# Computational notebook: a minibinder for a RelE/ParE-family protein

The target is a plasmid stabilization system protein of the RelE/ParE family from Lactobacillaceae.

Target sequence: MTSEKYQIRFKGAAKQDITSLYNYLKQQFGSQVAHQKVNDLQDSISKLSNLSGLGRDASELSEVLTGYHYLHLTKNTVFYQILSNESRVEILRIYSNRMDVLEHLLSDFTDYDHNE

Starting binder sequence: MSIVEKLKEEISKLLKILEKMFSKLDEEDREEAREGIELYEKIKEIYEKIKNKNPNKITLKILAIILLEIIEEVEKVQ

The predicted pose of the binder on its target:
């Protein structure tokens, strides 16, 4: 383990994404499989504490995305931000596929249109 | 320029790039790029609904990242 370890913090939206994934898996396959799959996902995400650059650096595509990364796992995509000054990785969203991400973004904005 | 306005400008630019790229694909290449075209159309719909309503920067960043991924994927079709 390196002496420079990043703390992993899940933002509220990402926490809800995990809960939704667990509930879906539990409904489809039962709680034992759901626990195992969510644990495997969280283990993969935990590797970012020592390998914060494991995902793709979005600044390679555009300067406006500096500090943001995304990691394609087998069944999920993890969007995260590296806060180097604070030695912290913030997990922003977790999705099964890109169309699902877009559908959730559209729904979230519509539901809160009055509040924005 | 604020980060939100920079992100909006970037997204608008990426949408124009993809529109041009898709217009140059023949029918066979468009079928191979079908997923990318569907994602692009959904992002256009989302962006038109949110661009004048002060969208948060995380939403805009996710849209930009997906558009950039689509561009890379379409480049491989050609």
């Amino acid at each position: 383990m390196t002496s420079e370890k990043y703390q992993i913090r899940f933002k509220g939206a990402a926490k809800q994404d995990i809960t939704s994934l667990y509930n879906y898996l539990k409904q489809q396959f039962g709680s034992q499989v759901a626990h195992q799959k969510v644990n495997d996902l969280q283990d993969s995400i935990s590797k970012l504490s020592n390998l914060s650059g494991l995902g793709r650096d979005a600044s390679e595509l555009s300067e406006v995305l500096t500090g943001y990364h995304y990691l394609h796992l087998t069944k999920n995509t993890v969007f995260y931000q590296i806060l180097s000054n604070e030695s912290r990785v913030e997990i922003l969203r977790i999705y099964s596929n890109r169309m699902d991400v877009l559908e959730h973004l559209l729904s979230d904005f519509t539901d809160y249109d009055h509040n924005e | 320029m604020s980060i939100v306005e920079k992100l909006k400008e970037e997204i608008s630019k990426l949408l124009k790039i993809l529109e041009k790229m898709f217009s140059k694909l023949d029918e066979e290449d468009r079928e191979e790029a079908r997923e990318g075209i569907e994602l692009y159309e959904k992002i256009k719909e989302i962006y038109e609904k949110i661009k004048n309503k002060n969208p948060n920067k995380i939403t805009l960043k996710i849209l930009a990242i997906i558009l950039l991924e689509i561009i890379e994927e379409v480049e491989k079709v050609q």

Every structure and every binding outcome below is computed, and none has been measured at the bench.

## Round 1: I62Y/A64F

This double swap puts two aromatic rings on binder helix 3. It is predicted to be strongly deleterious, so the parent sequence stays as it was. In the parent, I62 sits against the target's F79, R93 and L105, while A64 only grazes target L65. The variant has no dependable modelled pose, so its new contacts cannot be read. Two much bulkier side chains may be too large for the space, but the pair does not show which one does the harm.

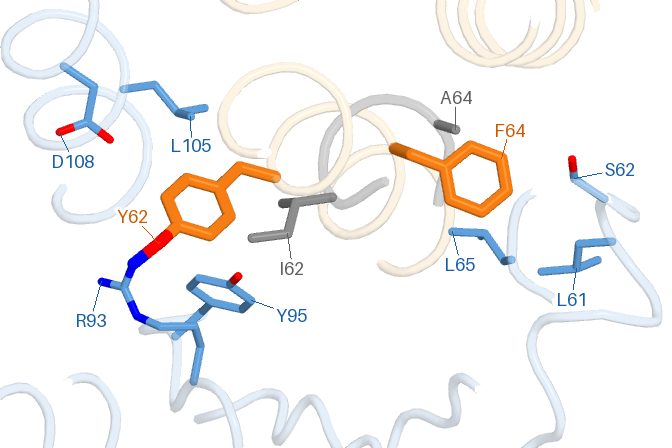
I62Y/A64F, with the old side chains in gray, the new ones in orange and target residues including L65, R93 and L105 in blue. Here and below, any dashes link polar atoms that lie close in one sampled model; the text counts only contacts that most of the models share.

## Round 2: I62L

Position 62 is swapped again, this time alone and for a residue of the same size and greasiness. Predicted affinity is lower than the parent's, and I62 is retained. The isoleucine packs against target F79, R93 and L105; the leucine variant gives no pose reliable enough to compare. Since size and polarity hardly change, the likeliest difference is side-chain shape.

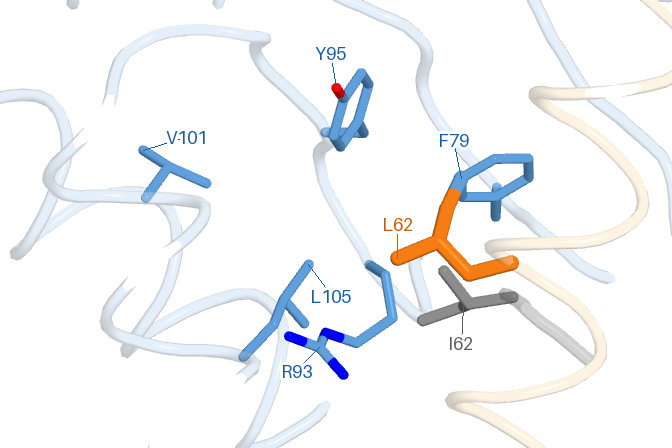
I62L, drawn with target residues F79, R93, Y95, V101 and L105.

## Round 3: I43M/I62F

One swap falls on helix 2 and the other on helix 3. The modelled interface deteriorates badly, and neither change is kept. I43 rests on target L102, and I62 on F79, R93 and L105. Where the replacements would settle is unclear, as the model is not confident of the complex. Phenylalanine's extra bulk at 62 may be a problem, as tyrosine's may have been, but I43M could equally share the blame.

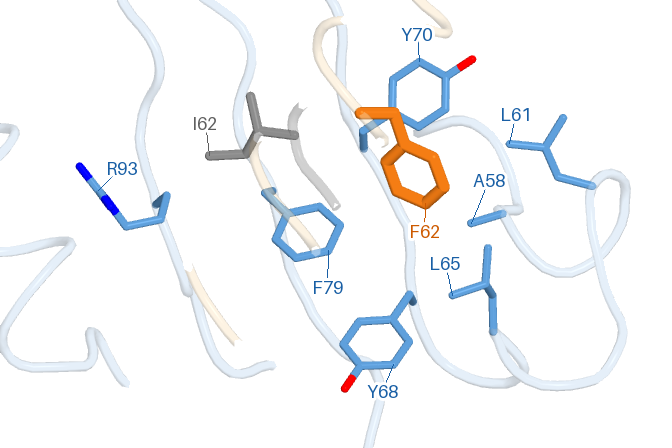
I62F, drawn with target residues including L65, Y70, F79 and R93.

## Round 4: E72D

This single swap on helix 3 keeps the negative charge but shortens the side chain. It is predicted to be deleterious, and the parent keeps E72. There the glutamate forms a salt bridge with the target's R56. No trustworthy pose shows what the aspartate does instead, but a shorter acid may reach R56 less well.

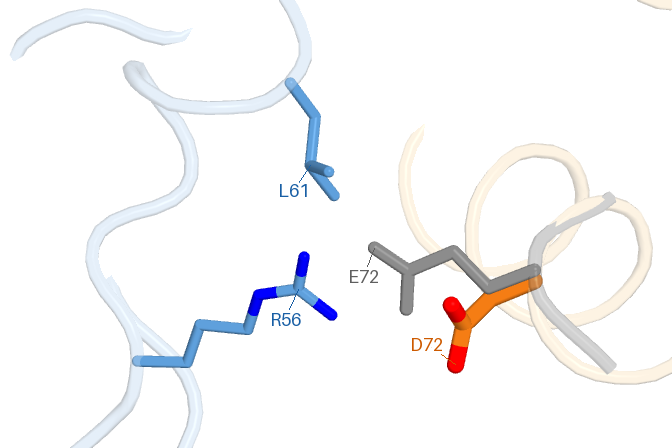
E72D, laid onto the earlier design's pose, with target residues R56 and L61.

## Round 5: K6S/E35M

Helix 1 loses a lysine and helix 2 swaps an acid for a greasy methionine. The prediction is essentially neutral, and the parent sequence is left unchanged. Residue 6 lies at the edge of target V64 both before and after. E35 forms a salt bridge with target R98, whereas M35 holds no lasting contact. That loss might be cushioned by E69 and E73, which also pair with R98 in the parent.

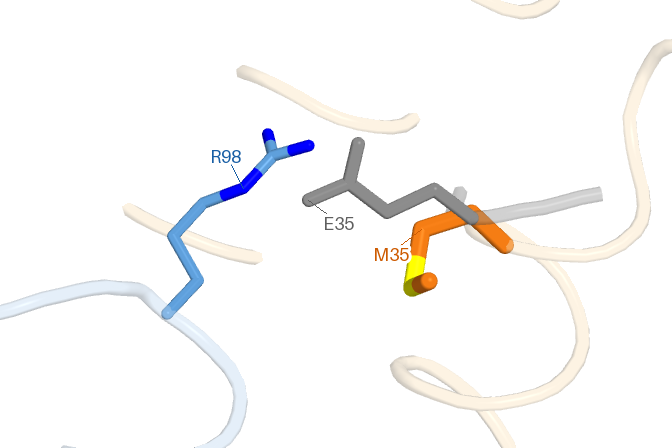
E35M, drawn with target residue R98.

## Round 6: I50T/E69F

Here helix 2 gains a polar threonine and helix 3 trades an acid for an aromatic ring. Predicted affinity is lower, so both original residues remain. I50 packs on target F109; E69 lies against target Y70 and forms a salt bridge with R98. The variant's pose is too uncertain to trace either contact. Phenylalanine cannot replace the lost charge, and threonine is less greasy than isoleucine, so either swap could contribute.

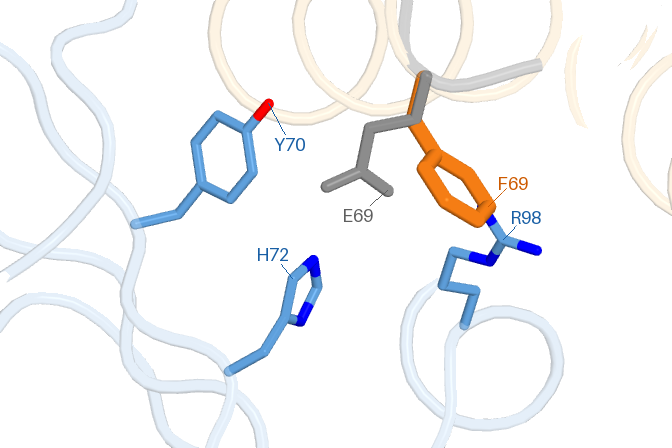
E69F, laid onto the earlier design's pose, with target residues Y70, H72 and R98.

## Round 7: K53N/E69Y

Two charged residues become neutral, one in the loop after helix 2 and one on helix 3. The outcome is strongly deleterious by prediction, and the parent carries on unaltered. K53 had packed on target F109 and formed a salt bridge with D113, while E69 had paired with R98 and rested on Y70. Neither asparagine nor tyrosine carries a charge to restore those bridges, though the model offers no firm pose to confirm the loss.

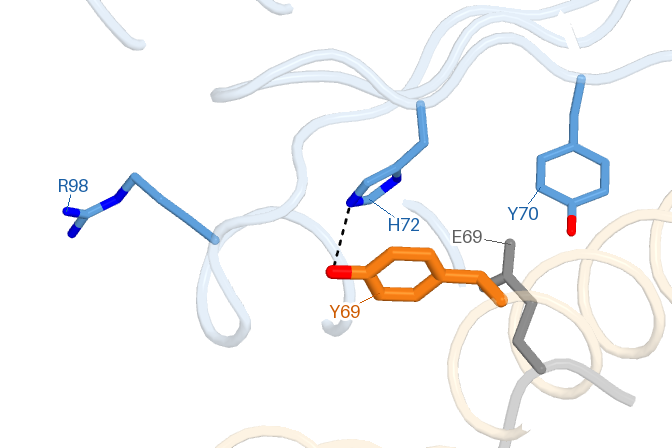
E69Y, drawn with target residues Y70, H72 and R98.

## Round 8: K6L/E69I

Both swaps replace a charged side chain with a greasy one. The modelled interface deteriorates by a large margin, and the parent is kept. K6 has only a marginal contact with target V64, whereas E69 both packs on Y70 and pairs with R98. Isoleucine cannot form that salt bridge, a plausible part of the cost, but K6L was not tested separately and the variant's contacts are unresolved.

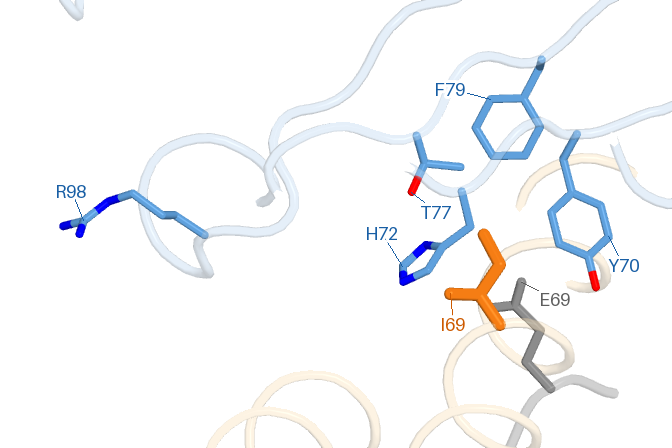
E69I, drawn with target residues including Y70, H72, F79 and R98.

## Round 9: L68Y/I70V

Helix 3 receives a tyrosine at 68 and a slightly smaller greasy residue at 70. This pair is predicted to be beneficial, and both swaps enter the new parent sequence. L68 touched target L61; Y68 packs on L61 and also on S62. Residue 70 has no steady target contact in either version. Tyrosine's larger, partly polar side chain may suit this mixed patch, though I70V was not separated from it. Nearby, I58 now packs on the target's own Y68, and I62 and I66 reach Y95, while T59 gives up L105.

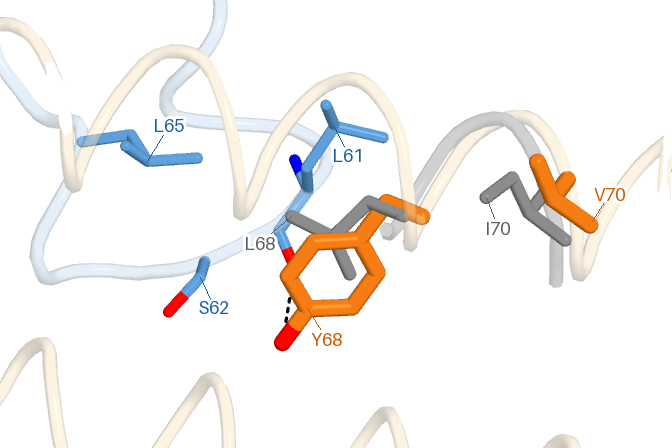
L68Y/I70V, drawn with target residues L61, S62 and L65.

## Round 10: N54A/E69R

The loop loses a polar asparagine, and position 69 changes from acid to base. Against the new parent, the pair is predicted to be deleterious, and neither swap is adopted. A54 gains a faint touch on target T110. R69 still packs on Y70 and H72 and hydrogen-bonds to H72, but it loses the hydrogen bond to Y70 and places a positive charge near target R56. Repulsion between those like charges is a reasonable suspect.

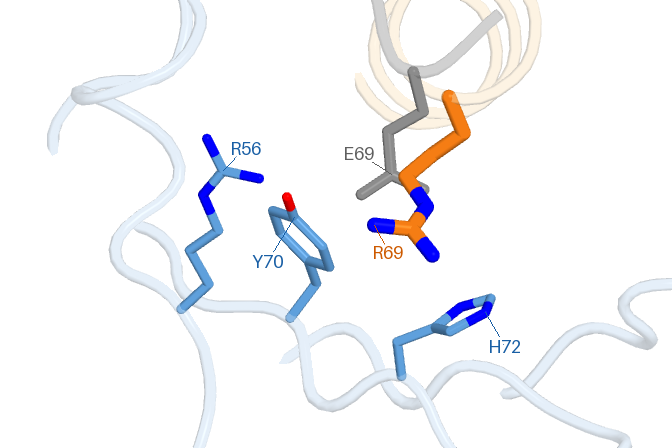
E69R, drawn with target residues R56, Y70 and H72.

## Round 11: E72R

This lone swap reverses the charge at position 72. Predicted affinity is lower, and E72 stays. A salt bridge with target R56 gives way to two positive charges in close proximity, which probably repel. Contacts also thin out elsewhere: I50 no longer packs on F109, and E69 loses its contacts with H72.

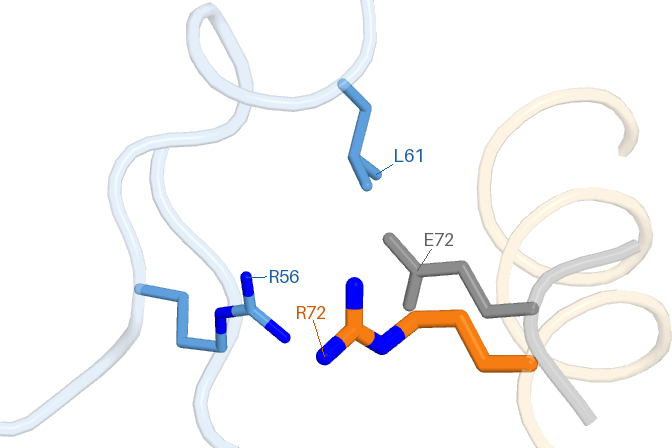
E72R, drawn with target residues R56 and L61.

## Round 12: K57H

At the start of helix 3, a lysine becomes a histidine. The modelled interface improves, and H57 joins the parent sequence. K57 had no steady target contact, and H57 merely brushes target Y68. Elsewhere, L39 regains R98, K49 regains L106 and T59 regains L105, while I62 and I66 leave Y95. This mixture does not clearly explain the gain.

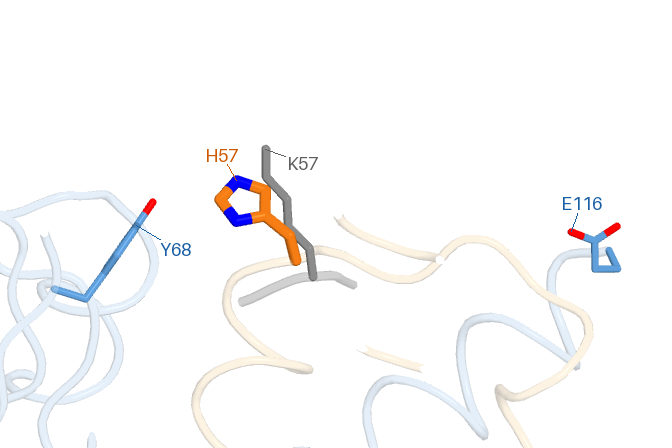
K57H, drawn with target residues Y68 and E116.

## Round 13: L39A/E69P

One swap trims a large greasy residue on helix 2; the other places a proline within helix 3. The result is strongly deleterious by prediction, and the parent is unchanged. L39 packs on target R98 and M99, while E69 hydrogen-bonds to H72 and pairs with R98. Proline often disrupts a helix and has no charge, so it may well contribute, but no confident model separates it from L39A.

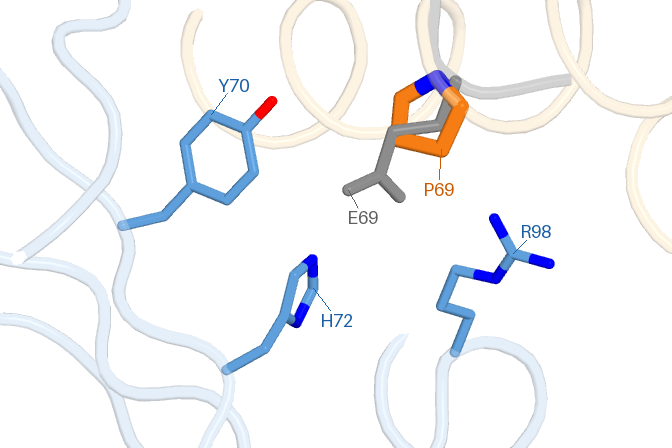
E69P, laid onto the earlier design's pose, with target residues Y70, H72 and R98.

## Round 14: I65L

Helix 3 exchanges one greasy residue for another of equal size. The swap is predicted to be neutral, and it is not carried forward. I65 packs on target L61, Y70 and F79; L65 keeps Y70 and F79 but leaves L61. I58 also loses F79. The retained greasy contacts may be enough to hold the prediction level.

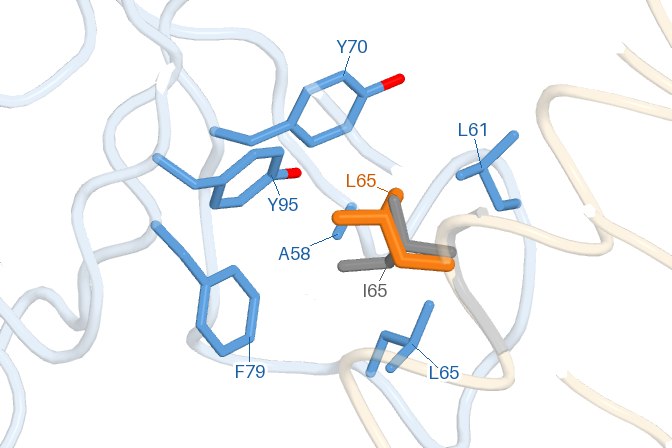
I65L, drawn with target residues including L61, Y70, F79 and Y95.

## Round 15: E38K/Y68I

Helix 2 swaps an acid for a base, and the binder's Y68 becomes isoleucine. A large predicted loss follows, so the parent keeps E38 and Y68. Residue 38 stays at the fringe of target M99 in both versions. I68 still packs on L61 but gives up S62, perhaps because it lacks tyrosine's size and hydroxyl. E10 gains packing on S62 and V64, while E35 loses its salt bridge with R98. The two swaps cannot be judged apart.

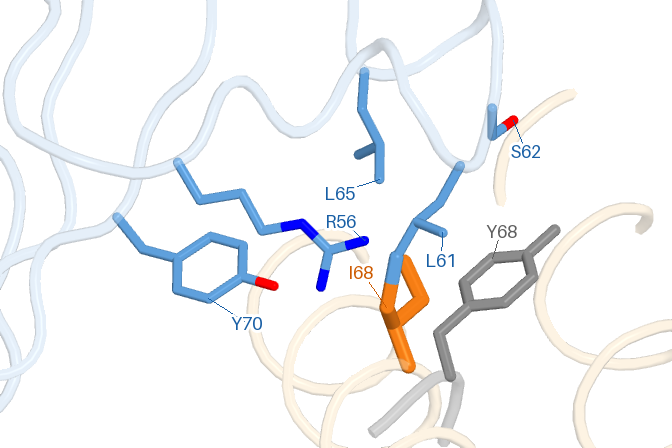
Y68I, drawn with target residues including L61, S62, L65 and Y70.

## Round 16: L39A/K61A

Two long side chains, one on helix 2 and one on helix 3, are cut back to alanine. Prediction puts the variant level with its parent, and neither swap is retained. A39 keeps R98 but loses M99. K61 had packed on target L65, Y68 and F79 and hydrogen-bonded to Y68; A61 packs on Y68 alone. Salt bridges from E35 and E69 to R98 also go, while H57 gains a hydrogen bond to Y68. These gains and losses may roughly balance.

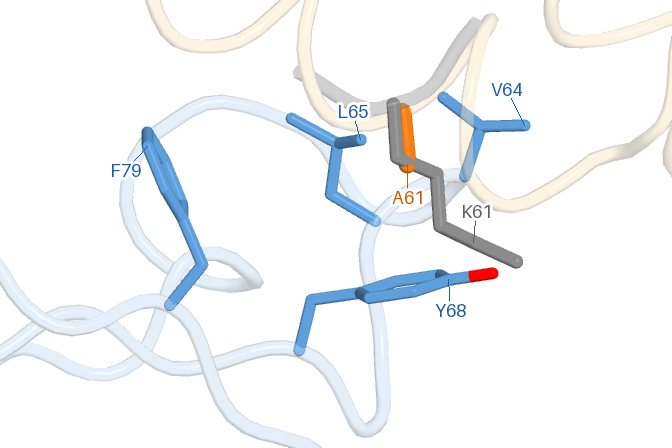
K61A, drawn with target residues V64, L65, Y68 and F79.

## Round 17: I3P/K61A

K61A returns, now beside a proline near the start of helix 1. The pair is predicted to be beneficial, and both swaps pass into the parent sequence. P3 loses I3's packing on target V64, but K6 and E10 now pack there. A61 retains only Y68 from K61's contacts, and H57 again hydrogen-bonds to Y68. The smaller alanine may leave room for that histidine, though the gain cannot be assigned to either swap.

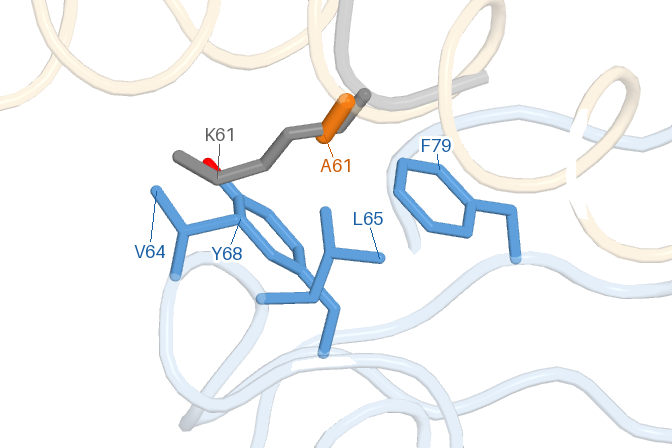
K61A, drawn with target residues V64, L65, Y68 and F79.

## Round 18: I62L/I65L

Two isoleucines on helix 3 become leucines, in a parent that already carries the earlier accepted swaps. Predicted affinity is higher, and both leucines are kept. L62 holds F79 and exchanges R93 for Y95 and V101. L65 keeps Y70 and F79 but leaves A58, L61 and L65 of the target. The fuller greasy contact at 62 may help, even though I62L alone was unfavorable in the starting sequence; the surroundings or the partner swap could account for the difference.

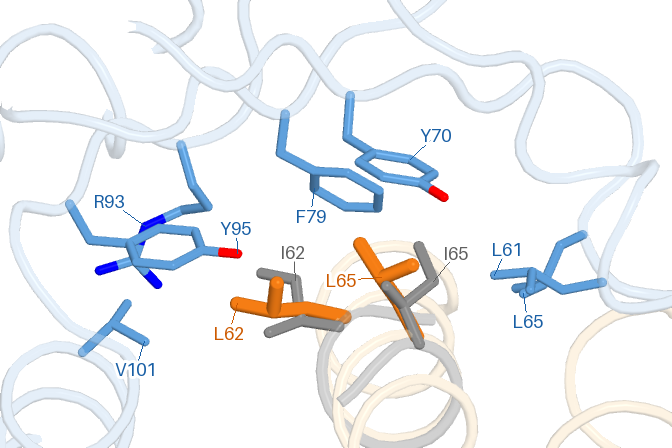
I62L/I65L, drawn with target residues including Y70, F79, Y95 and V101.

The round 18 sequence is the overall best, predicted to be far better than the starting design. It carries I3P, K57H, K61A, I62L, I65L, L68Y and I70V.

Final binder sequence: MSPVEKLKEEISKLLKILEKMFSKLDEEDREEAREGIELYEKIKEIYEKIKNKNPNHITLALLALILYEVIEEVEKVQ

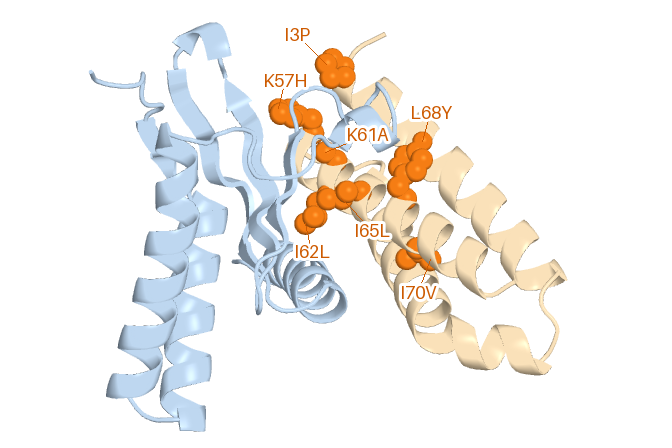
The whole final complex, with the target in pale blue, the binder in pale orange and the side chains that differ from the start as orange spheres.

## What this target wants from a binder

The predictions favor a greasy stripe on binder helix 2, where L39, I43, I46 and I50 meet the target's R98, M99, L102, L106 and F109. Shortening L39 was tolerated in one pair, so that position looks less strict; the others lack a clean single test.

On helix 3, positions 62 and 65 want medium-sized greasy side chains against F79 and its neighbors. Leucine at 62 depends on context, and both aromatic replacements there accompanied large predicted losses. Position 68 appears to favor tyrosine beside L61 and S62, although its tests were paired.

Acids matter around the target's arginines. E72 has the clearest support: shortening it or reversing its charge, each tested alone, lowered predicted affinity near R56. At 69, beside R98, Y70 and H72, glutamate outperformed phenylalanine, tyrosine, isoleucine, arginine and proline, always with a second swap present. E35 seems more dispensable.

Near target Y68, histidine at 57 is favored, and alanine at 61 is at least tolerated. The designs to avoid, on these predictions, put extra bulk at 62, a positive charge at 72, or anything but an acid at 69.